Side-chain changes in a nanobody against a Rhizobiaceae helix-turn-helix protein

The starting design is a 117-residue nanobody (VHH) that lies across a largely hydrophobic, helical surface of an HTH cro/C1-type domain-containing protein from Rhizobiaceae. All structures and binding effects described here are computed predictions, not experimental measurements.

Target sequence: MEKDPSAALIVGQSLRDHLHASGLSTEQLATRLGIKQGAKMMNLITGRHYFPPDLIEAAVEALGIEPNHFTRAVLRQFFSEEAVDYMCKALSNGPPDTPDELADR

Starting nanobody: QVQLQESGGGLVQAGGSLRLSCKASGITVSESLMTWYRQAPGKERELVALILLEGLKRTVDSVKGRFTISRDNVQNTVYLEMNNLKPEDTAVYYCNAFDPKTLKHYWGQGTQVTVSS

Co-folded model of the target and the binder:
Amino acid sequence: MEKDPSAALIVGQSLRDHLHASGLSTEQLATRLGIKQGAKMMNLITGRHYFPPDLIEAAVEALGIEPNHFTRAVLRQFFSEEAVDYMCKALSNGPPDTPDELADR
Amino acid sequence: QVQLQESGGGLVQAGGSLRLSCKASGITVSESLMTWYRQAPGKERELVALILLEGLKRTVDSVKGRFTISRDNVQNTVYLEMNNLKPEDTAVYYCNAFDPKTLKHYWGQGTQVTVSS
Repeated sequence: MEKDPSAALIVGQSLRDHLHASGLSTEQLATRLGIKQGAKMMNLITGRHYFPPDLIEAAVEALGIEPNHFTRAVLRQFFSEEAVDYMCKALSNGPPDTPDELADR
Repeated sequence: QVQLQESGGGLVQAGGSLRLSCKASGITVSESLMTWYRQAPGKERELVALILLEGLKRTVDSVKGRFTISRDNVQNTVYLEMNNLKPEDTAVYYCNAFDPKTLKHYWGQGTQVTVSS
């Protein structure tokens, strides 16, 4: 995995934009994400720390975020554009195009 | 060489449970997108569940609440716990690994699950 700090900043900005639009406080978001420490929440919304992928669903639900774009942004913190393209297809639309090798068996 | 070996399939009565295993070698499951697929006779192969990183999991609606995907990083193994099985769950179940570093996919040979009424 290749961590990308600039991608973490993009996720942080998305969280801040959606907090503003939703009217939730940072503390209310932290509660919905199960984050007990305010400093942890601040590090995520500023993009100083990588946003954990296991919190995607909770963030989408709490903030009304469009899930496909947000998932892509979060995964780009760790994976190349090409890898994320495949992963997002798998997450969104069911099975990817099946490799022909297995079908020929 | 990457190998995936599925096991744990078999014949079970409706309402029963099975646990499928996918033991990997030559690839690290905690660094890969690991997916269970199934294919019933005459049907397209369909995604059942996936796991990525430290707990990004998805299950399709038709098995939500009945099937659970999990991973043991020490054993380099992915599991599919199947509960309250129904005849429509009858299929060959396949493990797939996607390696994000090489962009390559790997398939196991499959394990048959048959649910009788």

Numbering runs sequentially along each chain, with no antibody scheme. The nanobody's Leu33 in CDR1 and Phe98 in CDR3 meet target Tyr86 and Met87. Its CDR2 leucines spread over target Pro53, Leu75, Phe79, Met87, Ala90 and Leu91, while framework residues rest on the proline-rich loop at target positions 95 to 99. Every substitution is in the nanobody, and each variant is built on and compared with the current lead, initially this design.

N96E, at the base of CDR3, is computed to be strongly unfavorable. Asn96 only grazes target Tyr86, yet the glutamate variant yields no reliable pose. A charge may be hard to accommodate beside this hydrophobic surface, though there are no new contacts to check that against. The starting design stays.

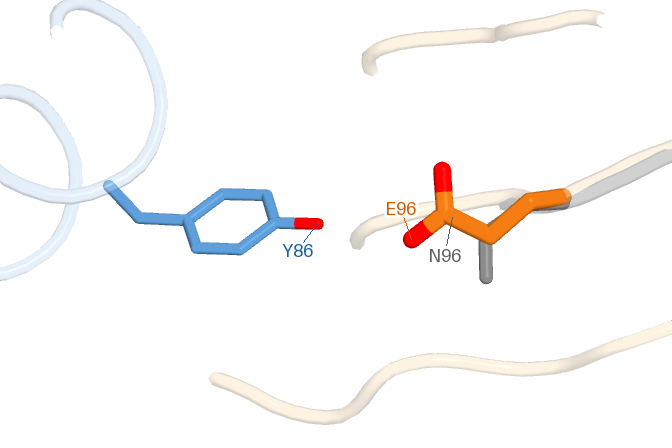
N96E near target Tyr86, with the variant laid onto the earlier pose, the old side chain gray, the new one orange and target residues blue. Here and below, any dashes link polar atoms that lie close in one sampled model; only those that persist from model to model count as bonds in the text.

L33M in CDR1 ranks better and becomes the current lead. Leucine lies against target Tyr86 and Met87, and methionine keeps both while also reaching Ala90. Its longer, unbranched side chain probably follows the helix surface more closely without giving up hydrophobic character.

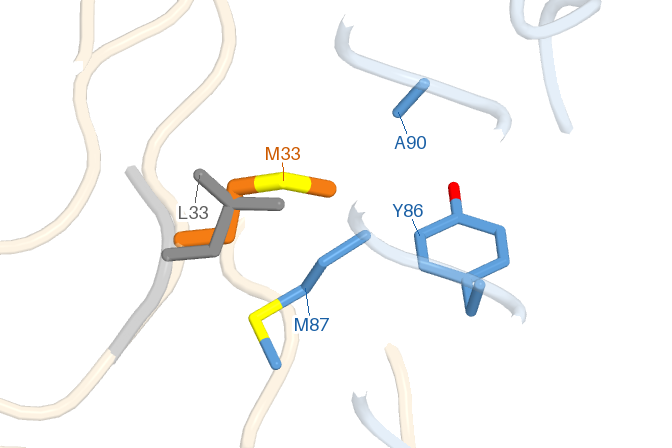
L33M with target Tyr86, Met87 and Ala90.

L103F in CDR3 is computed to be unfavorable and is dropped. Phenylalanine touches the same target residues as leucine, Glu82 and Ala83, but the pose shifts. The nanobody's Leu53 leaves target Phe79 and its Phe98 leaves Ala83. New contacts, including a hydrogen bond from its His105 to target Tyr86, apparently do not compensate. The ring may be too bulky here.

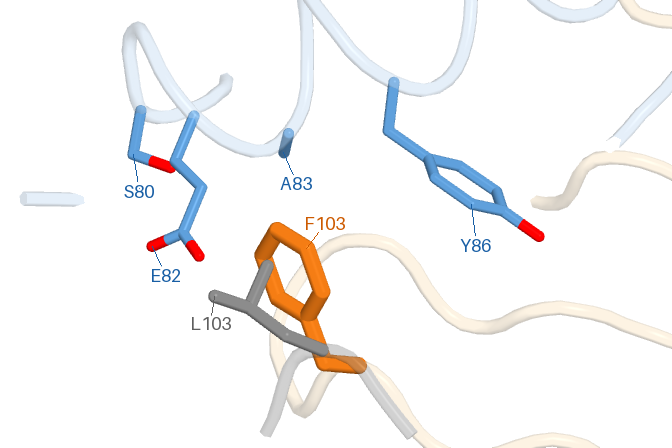
L103F with target Ser80, Glu82, Ala83 and Tyr86.

With L53Y in CDR2, the design ranks better, and tyrosine is carried forward. Leucine touches target Met1, Pro53 and Phe79, whereas tyrosine keeps only Pro53. Aromatic rings pair well with proline, but the benefit may also come from an accompanying shift in pose. The nanobody's Leu47 now meets target Pro96, Leu56 meets target Thr71, and Arg58 hydrogen-bonds to the backbone of target Gly94.

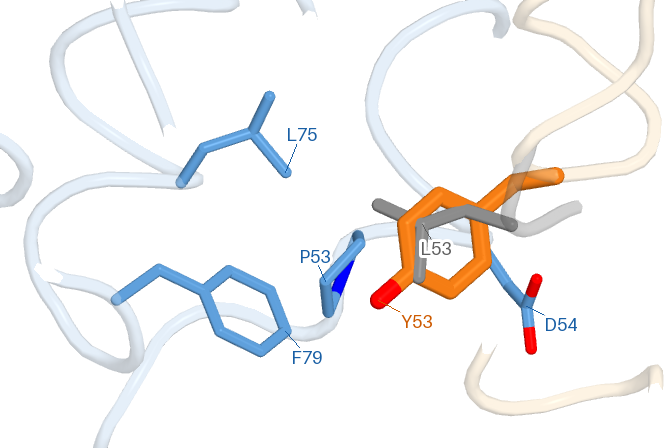
L53Y with target Pro53, Asp54, Leu75 and Phe79, the old binder laid onto the new pose.

L52I + K101P, in CDR2 and CDR3 respectively, ranks about level with the current lead and is not kept. Isoleucine retains target Met87 and trades Leu75 for Leu91, while the nanobody's Tyr53 and Leu56 take over Leu75. Proline gives up the lysine's contact with target Phe79. Neighboring side chains seem able to share out this hydrophobic surface, although opposing effects of the two substitutions could also be cancelling.

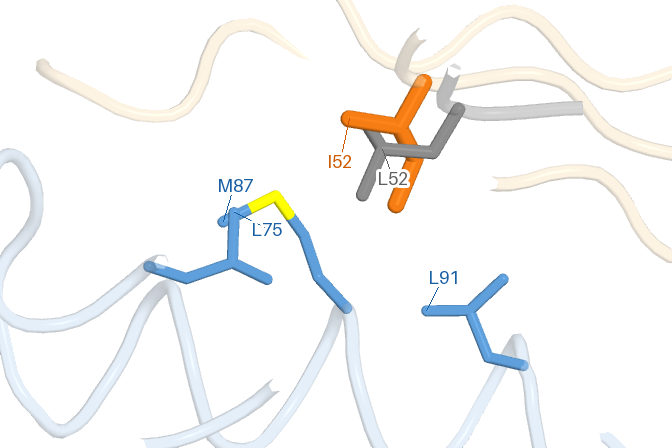
L52I with target Leu75, Met87 and Leu91.

K104M in CDR3 ranks much worse, so lysine stays. Lys104 has no persistent contact with the target, and methionine merely brushes target Lys3 in a different pose. The local contacts do not explain so large a loss.

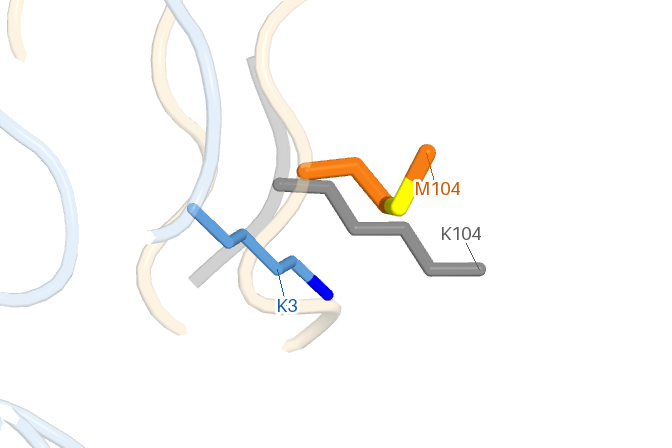
K104M near target Lys3, the old binder laid onto the new pose.

R58I + H105W, pairing CDR2 and CDR3 substitutions, is computed to be highly unfavorable and is discarded. No dependable pose emerges. In the current lead, Arg58 hydrogen-bonds to the backbone of target Ala90, Asn93 and Gly94, which an isoleucine side chain cannot do. His105 sits against target Tyr86 and Pro99, where tryptophan might be crowded. Either substitution, or both, could be responsible.

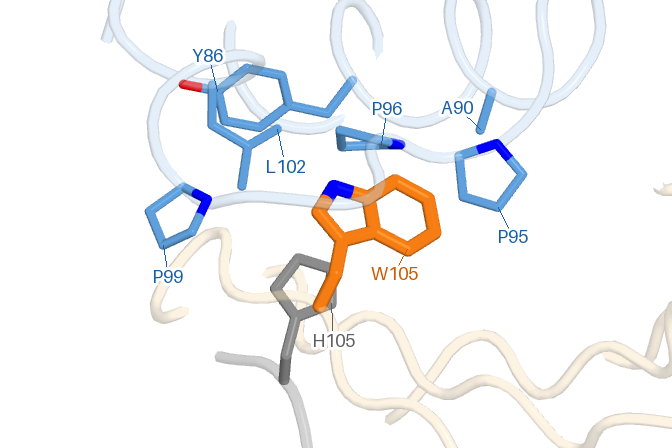
H105W with target Tyr86, Ala90, Pro95, Pro96, Pro99 and Leu102.

Y53Q in CDR2 ranks far worse, and the current lead stands. Glutamine touches target Phe79 instead of Pro53, and the pose moves. The nanobody's Leu47, Leu52 and Leu56 lose target Pro96, Leu75 and Ile56, respectively. A flexible polar amide seems a poor replacement for a nonpolar surface that helps seat the loop.

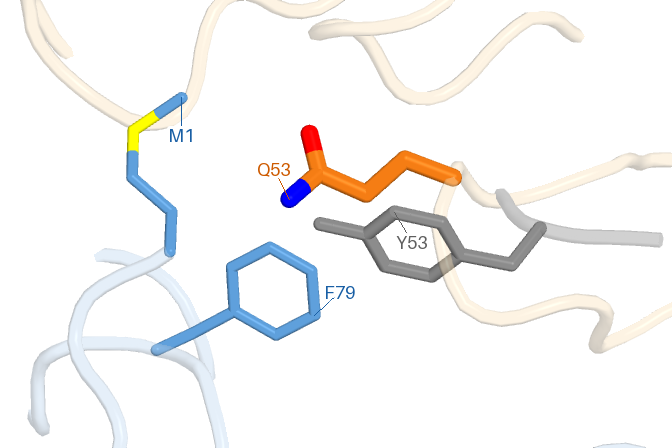
Y53Q with target Met1 and Phe79, the old binder laid onto the new pose.

Y53W, at the same position, is computed to be unfavorable and is set aside. Tryptophan keeps target Pro53 and adds Asp54, Leu75 and Phe79. However, the nanobody's Leu52 loses target Leu75, Leu56 loses target Thr71, and Arg58 loses its hydrogen bond to the target Asn93 backbone. The larger ring appears to gain contacts at its neighbors' expense, so touching more of the target is no guarantee of a better fit.

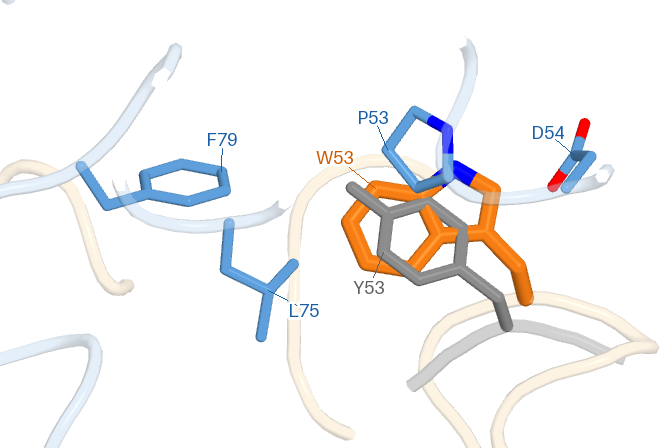
Y53W with target Pro53, Asp54, Leu75 and Phe79.

L103I in CDR3 is computed to be neutral, and leucine is retained. Both isomers rest on target Glu82 and Ala83. Together with the phenylalanine result, this suggests that size matters more here than where the side chain branches.

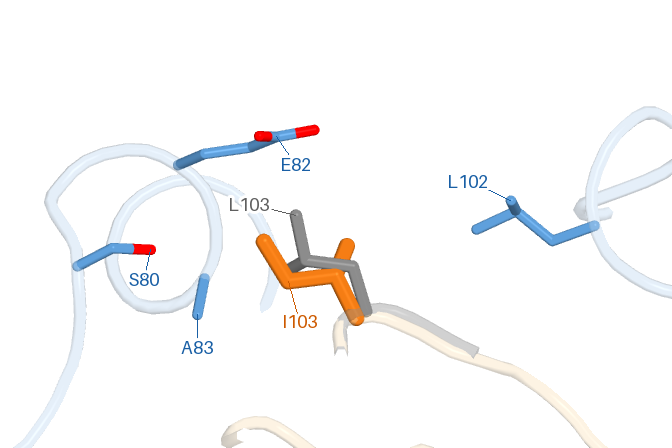
L103I with target Ser80, Glu82, Ala83 and Leu102.

G55K in CDR2 is computed to be favorable, giving a new current lead. Glycine barely reaches target Glu57, whereas lysine lies against target Asp54 and forms a backbone hydrogen bond with it. A positive charge plausibly suits this acidic patch, although no salt bridge is seen. The nanobody's Glu54 also meets target Asp54 and its Tyr53 gains target Phe79, while Leu56 leaves target Thr71.

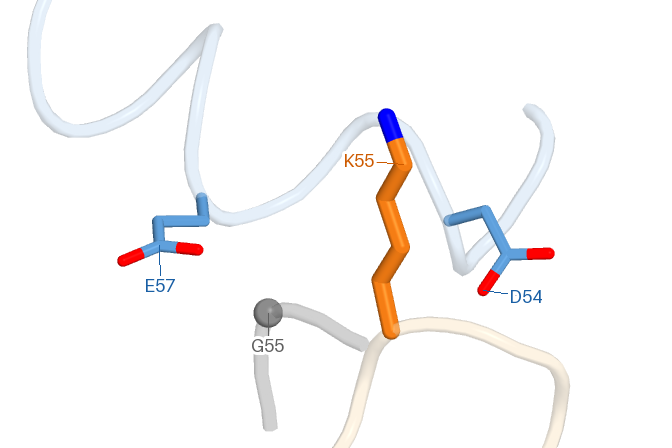
G55K with target Asp54 and Glu57.

H105K in CDR3 leaves the ranking essentially unchanged and is not adopted. Lysine keeps histidine's contact with target Tyr86 but loses Pro99, which the nanobody's framework Arg45 picks up. Other gains and losses appear to balance, including the loss of the bond from its Arg58 to the target Gly94 backbone. A ring does not seem essential at position 105.

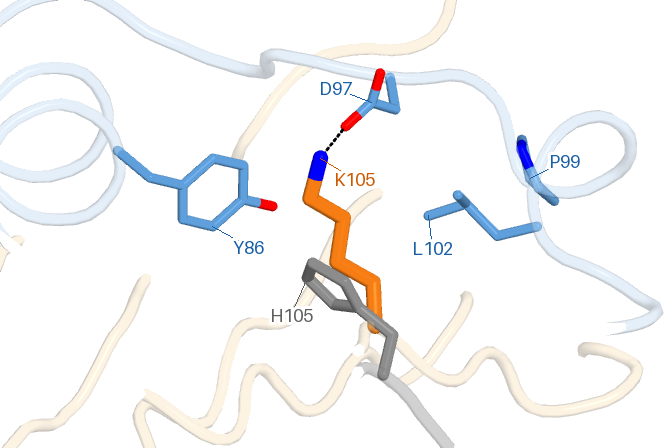
H105K with target Tyr86, Asp97, Pro99 and Leu102.

R58K + K101R, in CDR2 and CDR3, ranks about the same, so the current lead remains. Lys58 preserves arginine's hydrogen bonds to the backbone of target Ala90 and Ser92 but misses Gly94. Arg101 stays on target Phe79 while losing the lysine's salt bridge to target Glu2 and its hydrogen bond to the target Phe78 backbone. Keeping a positive hydrogen-bond donor at 58, where the target helix ends and exposes backbone carbonyls, may be what makes the pair tolerable.

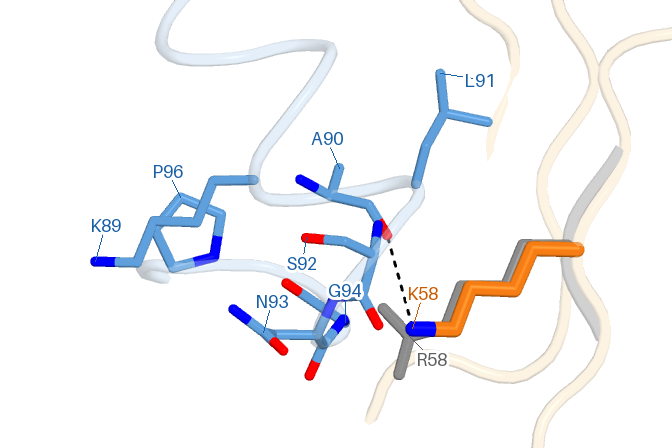
R58K with target Lys89, Ala90, Leu91, Ser92, Asn93, Gly94 and Pro96.

F98D in CDR3 is computed to be very unfavorable and is not kept. Phenylalanine covers target Ala83, Tyr86 and Met87 at the center of the interface. Aspartate retains only Tyr86, to which it hydrogen-bonds, and the nanobody's Leu47 and Arg58 lose contacts with the target loop. The new bond probably cannot repay the lost hydrophobic packing and the cost of taking a charge out of water.

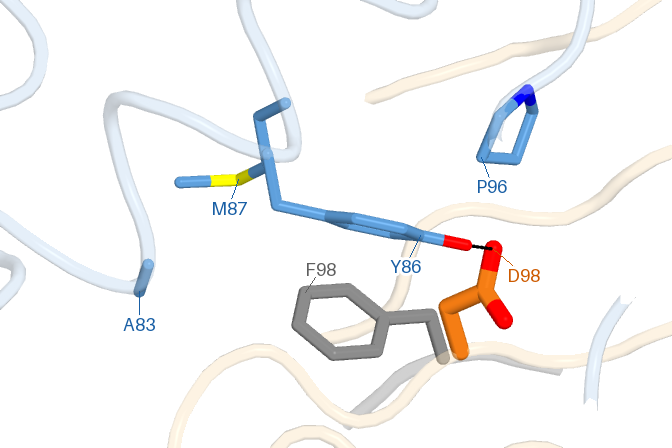
F98D with target Ala83, Tyr86, Met87 and Pro96.

The CDR2 and CDR3 pair K55Y + K101N ranks worse, and both lysines stay. Tyr55 only skims target Asp54 and Glu57, without the lysine's backbone hydrogen bond, and the nanobody's Glu54 slips off Asp54. Asn101 keeps target Phe79 but loses the polar links to Glu2 and Phe78. The previous variant at 101 lost those links with no net penalty, which points toward position 55 without isolating it.

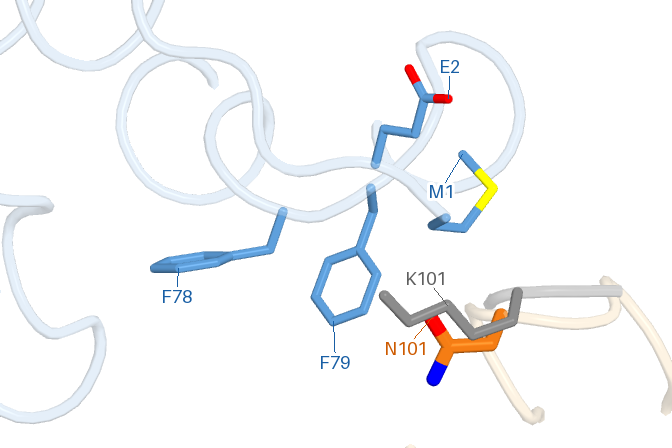
K101N with target Met1, Glu2, Phe78 and Phe79.

L56V + K101R, again in CDR2 and CDR3, ranks better, and both substitutions enter the current lead. Leu56 touches target Ile56, while the shorter valine settles against target Pro53 and Leu91. Arg101 exchanges the lysine's contacts with target Glu2, Phe78 and Phe79 for one with Met1. The nanobody's Tyr53 also leaves target Phe79, and its Glu54 no longer packs against target Asp54. A snugger fit for valine is plausible, but neither substitution is tested alone, so the gain belongs to the pair.

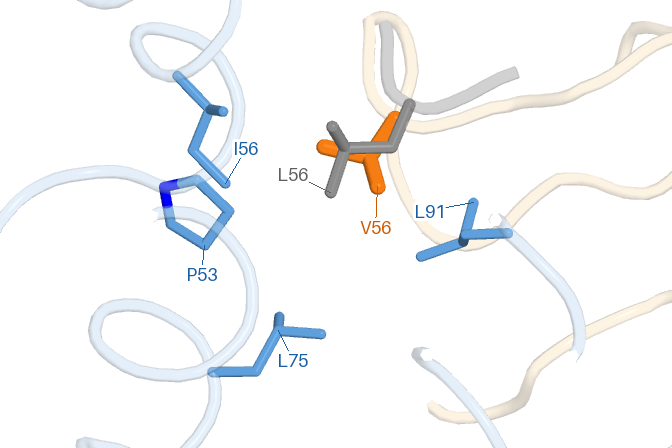
L56V with target Pro53, Ile56, Leu75 and Leu91.

L52Y in CDR2 ranks much worse, leaving the current lead in place. Leucine spans target Leu75 and Met87, whereas tyrosine keeps Met87 and trades Leu75 for Phe79. The nanobody's Pro100 loses target Met87, and its Trp107 loses target Pro99. A bulky ring with a polar tip probably disrupts a space that suits a compact aliphatic side chain.

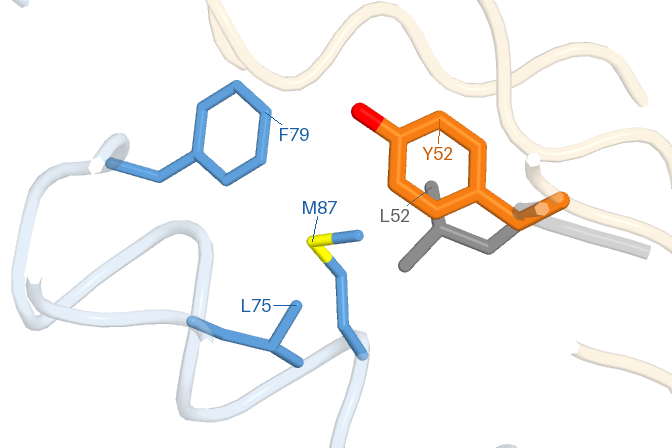
L52Y with target Leu75, Phe79 and Met87.

The best design overall is L33M + L53Y + G55K + L56V + K101R. It ranks far better than the start, and its interface is predicted with confidence.

Final nanobody: QVQLQESGGGLVQAGGSLRLSCKASGITVSESMMTWYRQAPGKERELVALILYEKVKRTVDSVKGRFTISRDNVQNTVYLEMNNLKPEDTAVYYCNAFDPRTLKHYWGQGTQVTVSS

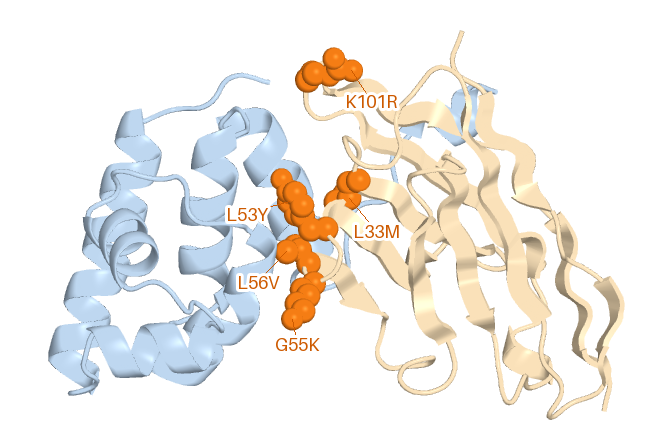
The whole final complex, with the target pale blue, the nanobody pale orange and the side chains that differ from the start as orange spheres.

For this target, the predictions favor a well-fitted hydrophobic center over Leu75, Phe79 and the helix face from Ala83 to Leu91. On the nanobody, that means methionine at 33, phenylalanine at 98 and medium aliphatic side chains at 52 and 103, supported by Leu50 and Pro100. Tyrosine is the best residue tried at 53, against target Pro53, and valine fits beside it at 56, with its benefit seen only alongside Arg101.

Around that center, the models favor lysine at nanobody position 55, facing target Asp54, and a positive donor at 58 for the backbone of target residues 90 to 94. Positions 101 and 105 appear more tolerant. Framework Tyr37, Arg45, Leu47 and Trp107 hold the target stretch from Pro96 to Leu102, though they are never varied.

The predictions argue against acidic residues at nanobody positions 96 and 98, aromatic rings at 52 and 103, glutamine or tryptophan at 53, and combining Ile58 with Trp105. They also favor keeping Lys104, even though it makes no lasting contact with the target.